Interviewer: The target is an Rrf2 family transcriptional regulator, or possibly one domain of it: MFSLTTQYAIRAVVLLAYEDNGAALGNAVLAERAQIPPAYLSKVLQGLVRSRIVESRRGVGGGFRLVQSPEEITLLDVVNAVEPIPRIQGCPLKLESHRGRLCSVHARLDKAMAQVEEVLSGATIAELLRERTRPRPLLETIPFLERSES

The starting minibinder is: MKEEELDRIFEEILERAEEYAEKYGEMHMYYKVRDYEYRIKRAKKKGKSLEELRKLYLRMIRQLIDILRFNKAEGAEEAVEFLERKRREVEELS

A model of the two together, with the target as the first chain:
Amino acid sequence: MFSLTTQYAIRAVVLLAYEDNGAALGNAVLAERAQIPPAYLSKVLQGLVRSRIVESRRGVGGGFRLVQSPEEITLLDVVNAVEPIPRIQGCPLKLESHRGRLCSVHARLDKAMAQVEEVLSGATIAELLRERTRPRPLLETIPFLERSES
Amino acid sequence: MKEEELDRIFEEILERAEEYAEKYGEMHMYYKVRDYEYRIKRAKKKGKSLEELRKLYLRMIRQLIDILRFNKAEGAEEAVEFLERKRREVEELS
Repeated sequence: MFSLTTQYAIRAVVLLAYEDNGAALGNAVLAERAQIPPAYLSKVLQGLVRSRIVESRRGVGGGFRLVQSPEEITLLDVVNAVEPIPRIQGCPLKLESHRGRLCSVHARLDKAMAQVEEVLSGATIAELLRERTRPRPLLETIPFLERSES
Repeated sequence: MKEEELDRIFEEILERAEEYAEKYGEMHMYYKVRDYEYRIKRAKKKGKSLEELRKLYLRMIRQLIDILRFNKAEGAEEAVEFLERKRREVEELS
């Protein structure tokens, strides 16, 4: 269901959320640490910046960092920043008997999409990173958090 | 009554976000409003106080203004002025 662009956007946000004090990460570090192909990274960052989840910092020590706290960023925010979930708002055939209402088939499809949005909106990045009953996202790609395997 | 006034303010913001997206093609404001629709609904279901709801609205409005000012799409100044008025309306609820 979700494209690679969406998955890479989530990886980028999660990696940035792991940074102490909201430190900025450069393009090369983001691409390497989040395992995002460079061809996708530009598109991912553009969406995140335009949605104001991430900002670009200039100068020495510059790069990208979160604008919003991980406590305030939902998965839905991230998905909508790069590839919004489509919704069905009215009868696409514009039948007069429907008068702009969805038929029973389209109503069920739209309800399913709305339920996906509700689930994604219910989980903040911070909550996902604190879960102890599931593997933590991207832990193996952050060297200071990796298990020692020398 | 005051909660009903917040509901009216939300509907006005949602309608304006839909009009802005349709007219200028900028979708980021609209998607942010929709995310907050879920957050506000959840807060009401949990019985959050009027003050907690006001804070959530103010956060939404600040983020919407930030989106508009950063992207500077056509019509953004007018949309910001609208949102500043809504922010003041929310602030004046006690």

Where do they meet?

Designer: All the structures and outcomes here are model predictions, not experimental results. The binder's second helix lies across the target's Leu76, Asp77, Asn80 and the stretch around Glu117. Its third helix reaches the target's Arg50, Arg52 and Glu72. Each design makes swaps in the parent sequence, the best binder so far, and is compared with it.

Interviewer: Would R34Q with Y38L strengthen the grip?

Designer: No, the predicted grip weakens. The binder's Arg34 gives up a salt bridge to the target's Glu117. Binder Tyr38 lies against target Leu76, Glu117, Glu118 and Ser121, hydrogen bonding to Glu117 and the Ala114 backbone; leucine reaches only Glu117 and Ser121. Either loss could matter.

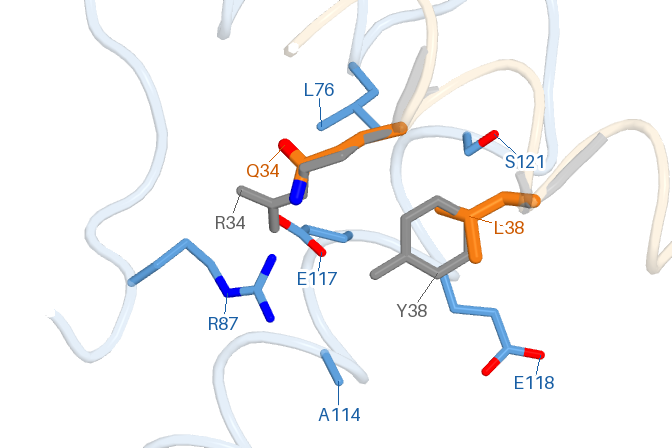
R34Q and Y38L near target Leu76, Arg87 and Glu117, with old side chains gray, new ones orange and target residues blue. Here and below, any dashes link polar atoms that lie close in one sampled model; the text follows the consensus of the predictions, so the two can differ.

Interviewer: Rate D66T as positive, negative or null for affinity.

Designer: Strongly negative, by prediction. Threonine still touches the target's Arg52 but cannot form aspartate's salt bridge. The binder's Glu26 and Asn71 also lose their links to target Arg50, so the charge pair may steady this whole edge.

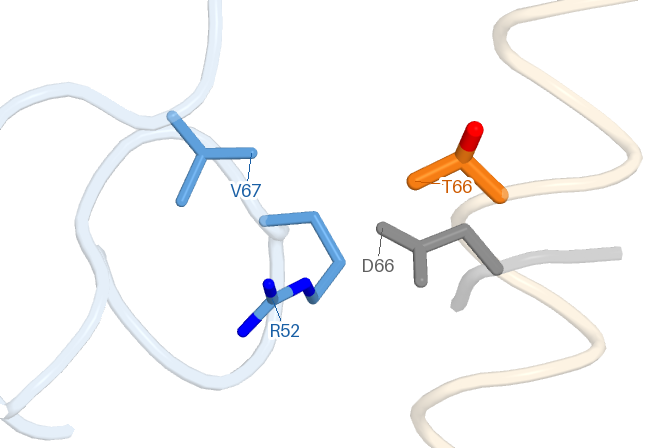
D66T beside target Arg52 and Val67.

Interviewer: Should E18Q with F70Y be avoided?

Designer: No, predicted binding improves, and this becomes the parent sequence. Binder position 18 has no steady target contact either way, and Tyr70 rests on the target's Val49, Arg50 and Arg52 just as phenylalanine does. The contacts don't explain the gain.

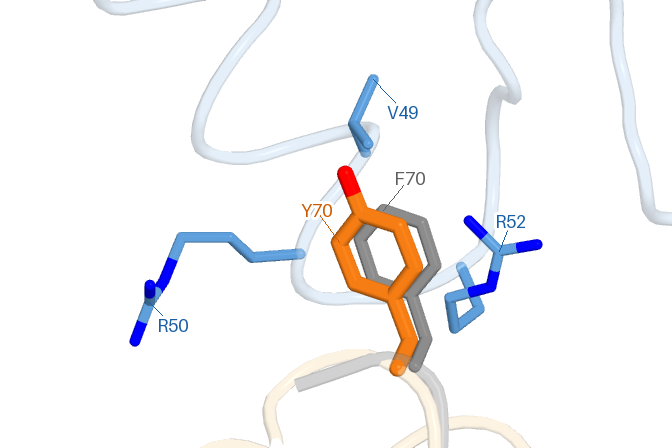
F70Y beside target Val49, Arg50 and Arg52.

Interviewer: E26Q, Q63N and Y70W: keep or toss?

Designer: Toss; modelled binding is far worse. Neutralizing the binder's loop residue Glu26 removes a salt bridge to target Arg50, and the bulkier Trp70 loses contact with that same arginine. Binder position 63 only grazes target Gln68 either way. Loosening around Arg50 is a plausible cause.

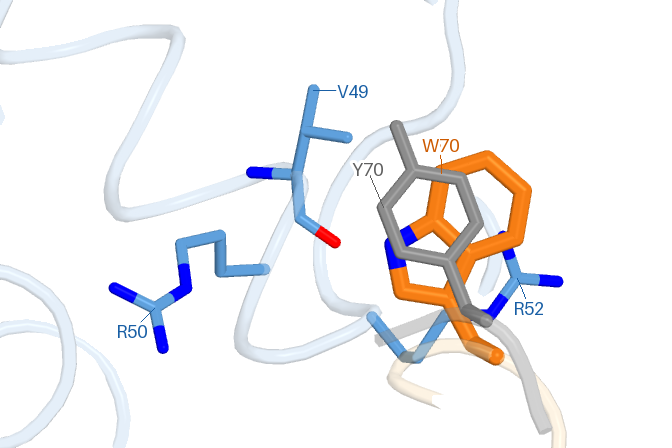
Y70W beside target Val49, Arg50 and Arg52.

Interviewer: Would Y31H tighten the hold?

Designer: No, predicted binding stays roughly level. Both rings sit against the target's Asn80 and Pro84, so the smaller one seems sufficient. The parent sequence retains tyrosine.

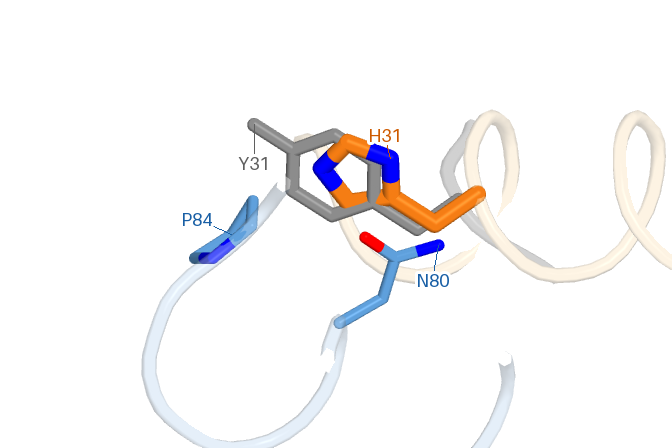
Y31H beside target Asn80 and Pro84.

Interviewer: How do you rate R34M?

Designer: Negative, most likely. Methionine makes no steady target contact, whereas arginine pairs with the target's Glu117. That bridge apparently outweighs the cost of sitting near the target's positive Arg87, which also fits the design with glutamine here.

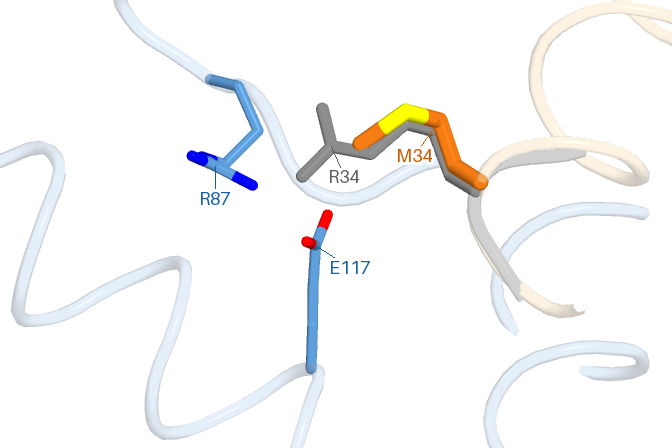
R34M near target Arg87 and Glu117.

Interviewer: Should we avoid K32E with Y38I?

Designer: Yes, computed binding drops sharply. Binder Lys32 bridges to the target's Asp77, and glutamate puts a like charge there instead. Binder Ile38 lacks tyrosine's hydrogen bonds and its reach to target Leu76. Both changes look costly, but their shares can't be separated.

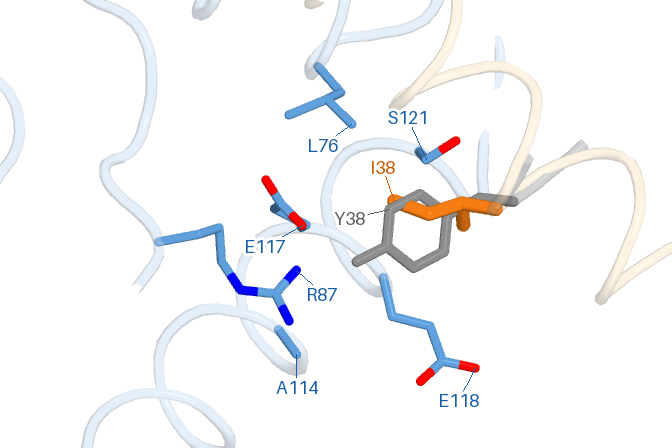
Y38I near target Leu76, Ala114, Glu117 and Ser121.

Interviewer: Keep or toss H28S, R42Y and D66E?

Designer: Toss; the prediction is much worse. Binder Ser28 only brushes target Arg50, where histidine rests against it. Tyr42 loses the binder arginine's hydrogen bonds to target Ser121 and its contact with Gly122. Binder Glu66 preserves the bridge to target Arg52, so I suspect the other swaps more.

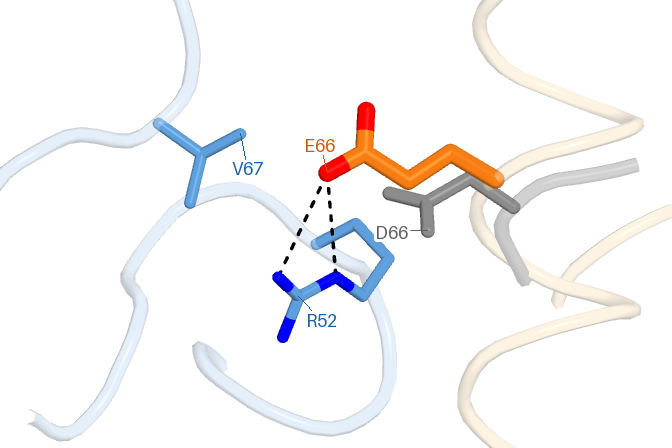
D66E beside target Arg52 and Val67.

Interviewer: Would Y38M, R59D and I67N strengthen binding?

Designer: No, they are predicted to weaken it greatly. Binder Met38 misses target Leu76 and loses tyrosine's hydrogen bonds. Reversing the charge of binder Arg59 turns attraction to target Glu72 into likely repulsion. Binder Asn67 gains a hydrogen bond to the target's Arg50 backbone but leaves Ser51, evidently too little compensation.

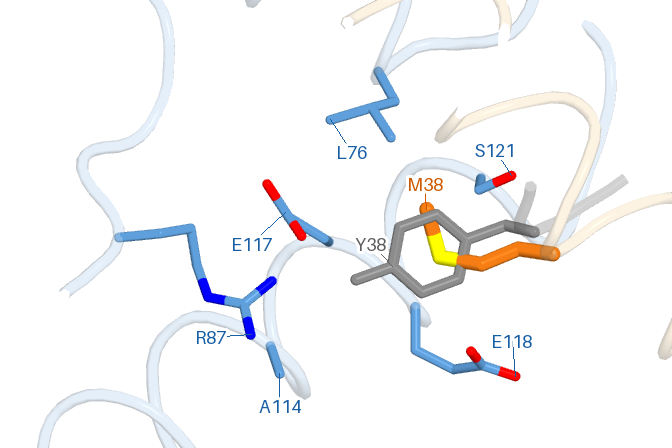
Y38M near target Leu76, Ala114, Glu117 and Ser121.

Interviewer: Positive, negative or null for M1S, H28F and D35S?

Designer: Positive in the predictions, and all three enter the parent sequence. Binder Asp35 hydrogen bonds to target Thr74 and touches Leu76, but sits near the negative Asp77. Serine trades those contacts for a hydrogen bond to Asp77. Relieving repulsion may help, though no design isolates it. Binder Phe28 loses histidine's contact with target Arg50 in this model, and position 1 has no steady contact.

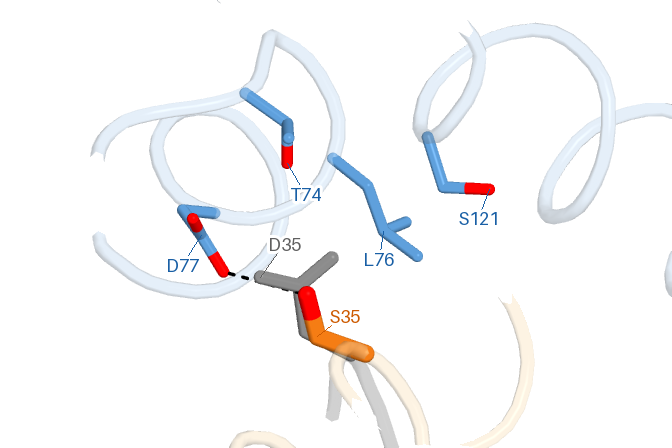
D35S near target Thr74, Leu76 and Asp77.

Interviewer: Is Q63I one to avoid?

Designer: No, it boosts predicted binding and is carried forward. Glutamine only skims the target's Gln68 and Glu72, while isoleucine packs against Gln68. Binder Lys32 now hydrogen bonds to that Gln68, Phe28 meets target Ser51, and Tyr70 touches target Arg50. The branched hydrophobic side chain may help both helices settle.

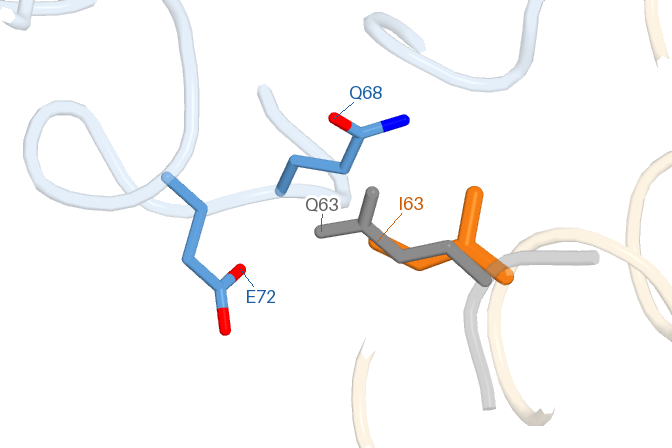
Q63I beside target Gln68 and Glu72.

Interviewer: E37A: keep or toss?

Designer: Either; modelled binding is about the same, so the parent sequence stands. Neither residue has a steady target contact. A bridge appears between binder Lys41 and target Glu118, without evident benefit.

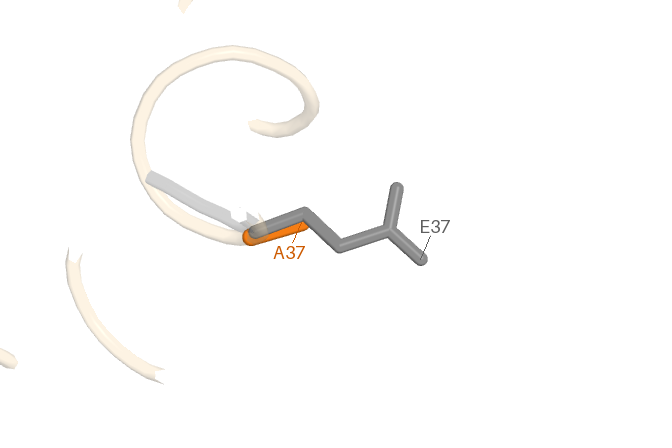
E37A, with no target residue close enough to draw.

Interviewer: Would E26Y, F28L and R62L improve the grip?

Designer: No, it is expected to weaken. In the parent sequence, binder Phe28 spans the target's Arg50, Ser51 and Ala81; leucine reaches only Arg50. Binder Leu62 forfeits arginine's bridge to target Glu72, and Tyr26 loses glutamate's faint contact with target Arg50. Any of these could contribute.

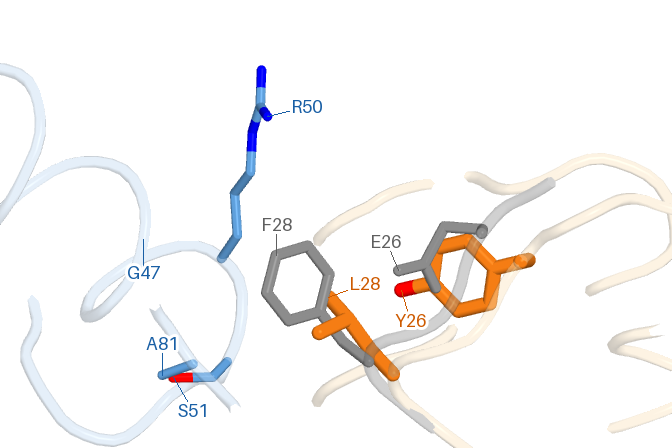
F28L and E26Y near target Arg50, Ser51 and Ala81.

Interviewer: Rate I63H with A79L.

Designer: Negative, most likely. Binder His63 still touches target Gln68 and adds a hydrogen bond to Glu72, yet the neighboring contacts gained with isoleucine disappear. Position 79, in the binder's fourth helix, has no steady target contact, though a larger residue might disturb the fold.

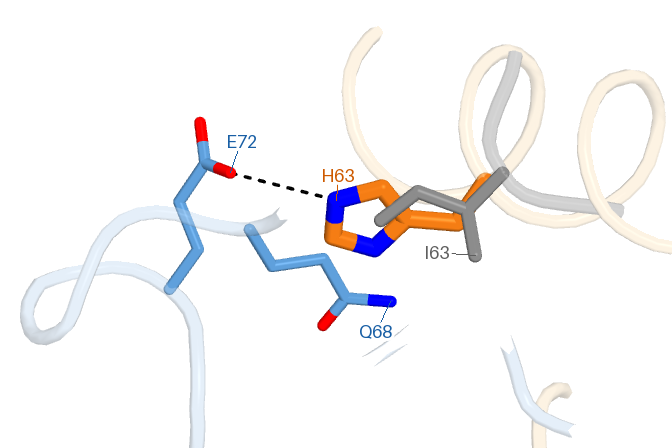
I63H beside target Gln68 and Glu72.

Interviewer: Should L64A be avoided?

Designer: Not necessarily; it is predicted to be neutral and isn't carried forward. Neither side chain engages the target. Binder Lys32 gains a hydrogen bond to the target's Glu72 backbone, to no clear effect.

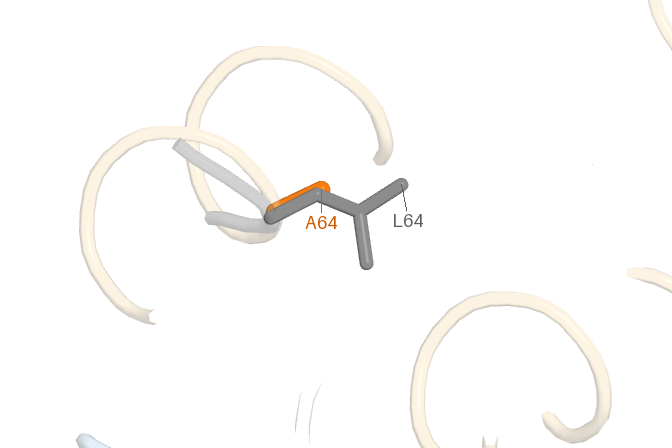
L64A, with no target residue close enough to draw.

Interviewer: Do we keep or toss L68V?

Designer: Either, since computed binding hardly moves; the parent sequence stays. This binder position also lacks steady target contact, and it seems to tolerate a smaller hydrophobic residue.

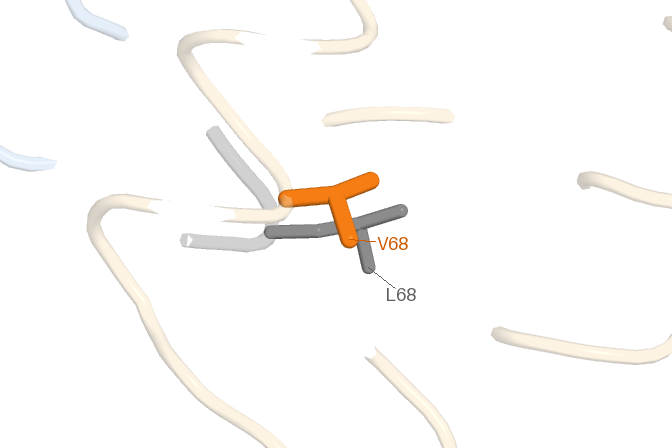
L68V, with no target residue close enough to draw.

Interviewer: Would F10L, A21S and I63H strengthen the hold?

Designer: No, predicted binding stays about where it is, and none is adopted. Positions 10 and 21, in the binder's first helix, make no steady target contact, while His63 rests on target Gln68 as isoleucine does. Histidine can evidently serve here, so the earlier drop may reflect A79L or that combination.

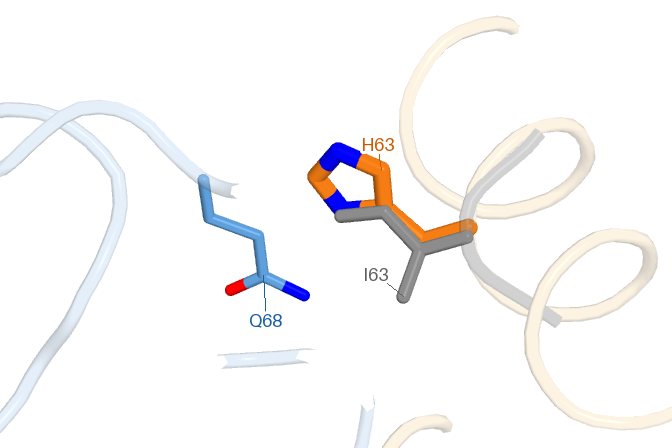
I63H beside target Gln68.

Interviewer: What is your rating for R62L with D66N?

Designer: Negative, according to the prediction. Binder Leu62 loses the bridge to target Glu72. Binder Asn66 still touches and hydrogen bonds to target Arg52, but has no charge to pair with it. With two salt bridges gone together, neither can take sole blame.

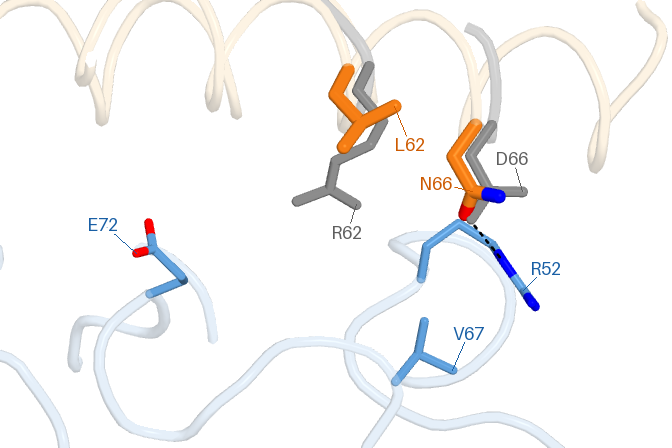
D66N and R62L near target Arg52, Val67 and Glu72.

Interviewer: Which design is best overall?

Designer: The one combining M1S, E18Q, H28F, D35S, Q63I and F70Y. It is predicted to bind far better than the start, with a confidently modelled interface: SKEEELDRIFEEILERAQEYAEKYGEMFMYYKVRSYEYRIKRAKKKGKSLEELRKLYLRMIRILIDILRYNKAEGAEEAVEFLERKRREVEELS

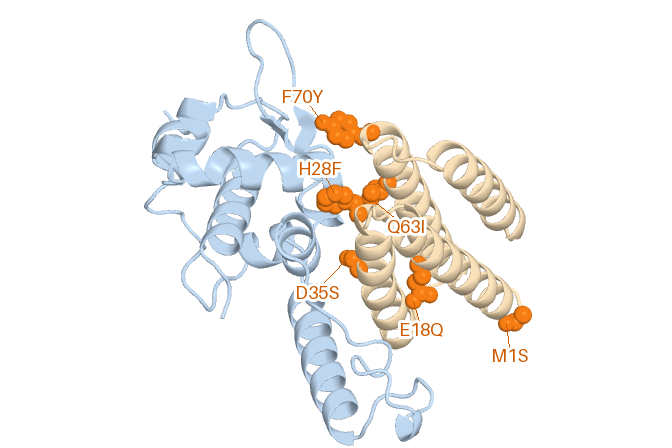
The final complex, with the target pale blue, the binder pale orange and side chains that differ from the start as orange spheres.

Interviewer: What does this target want from a binder?

Designer: The predictions favor matched charges. That means binder Arg34 for target Glu117, Lys32 for target Asp77, Arg59 and Arg62 for target Glu72, and an acid at binder position 66 for target Arg52. Single swaps support positions 34 and 66; the others rest on combined changes. A small, neutral residue such as serine appears to suit binder position 35, next to target Asp77.

They also favor rings: binder Tyr38 across the target's Leu76 and Glu117 patch, Phe28 and Tyr70 around target Arg50, and tyrosine or histidine at binder position 31. Binder Ile63 supplies packing against target Gln68, while Ile67 and Asn71 hold the target's Arg50 to Arg52 edge and Arg42 reaches the target's Glu118 backbone.

The predictions argue against removing those salt bridges or putting acids opposite the target's acids. Every design that replaces the binder's Tyr38 with a nonaromatic residue also fares worse, although always alongside other swaps.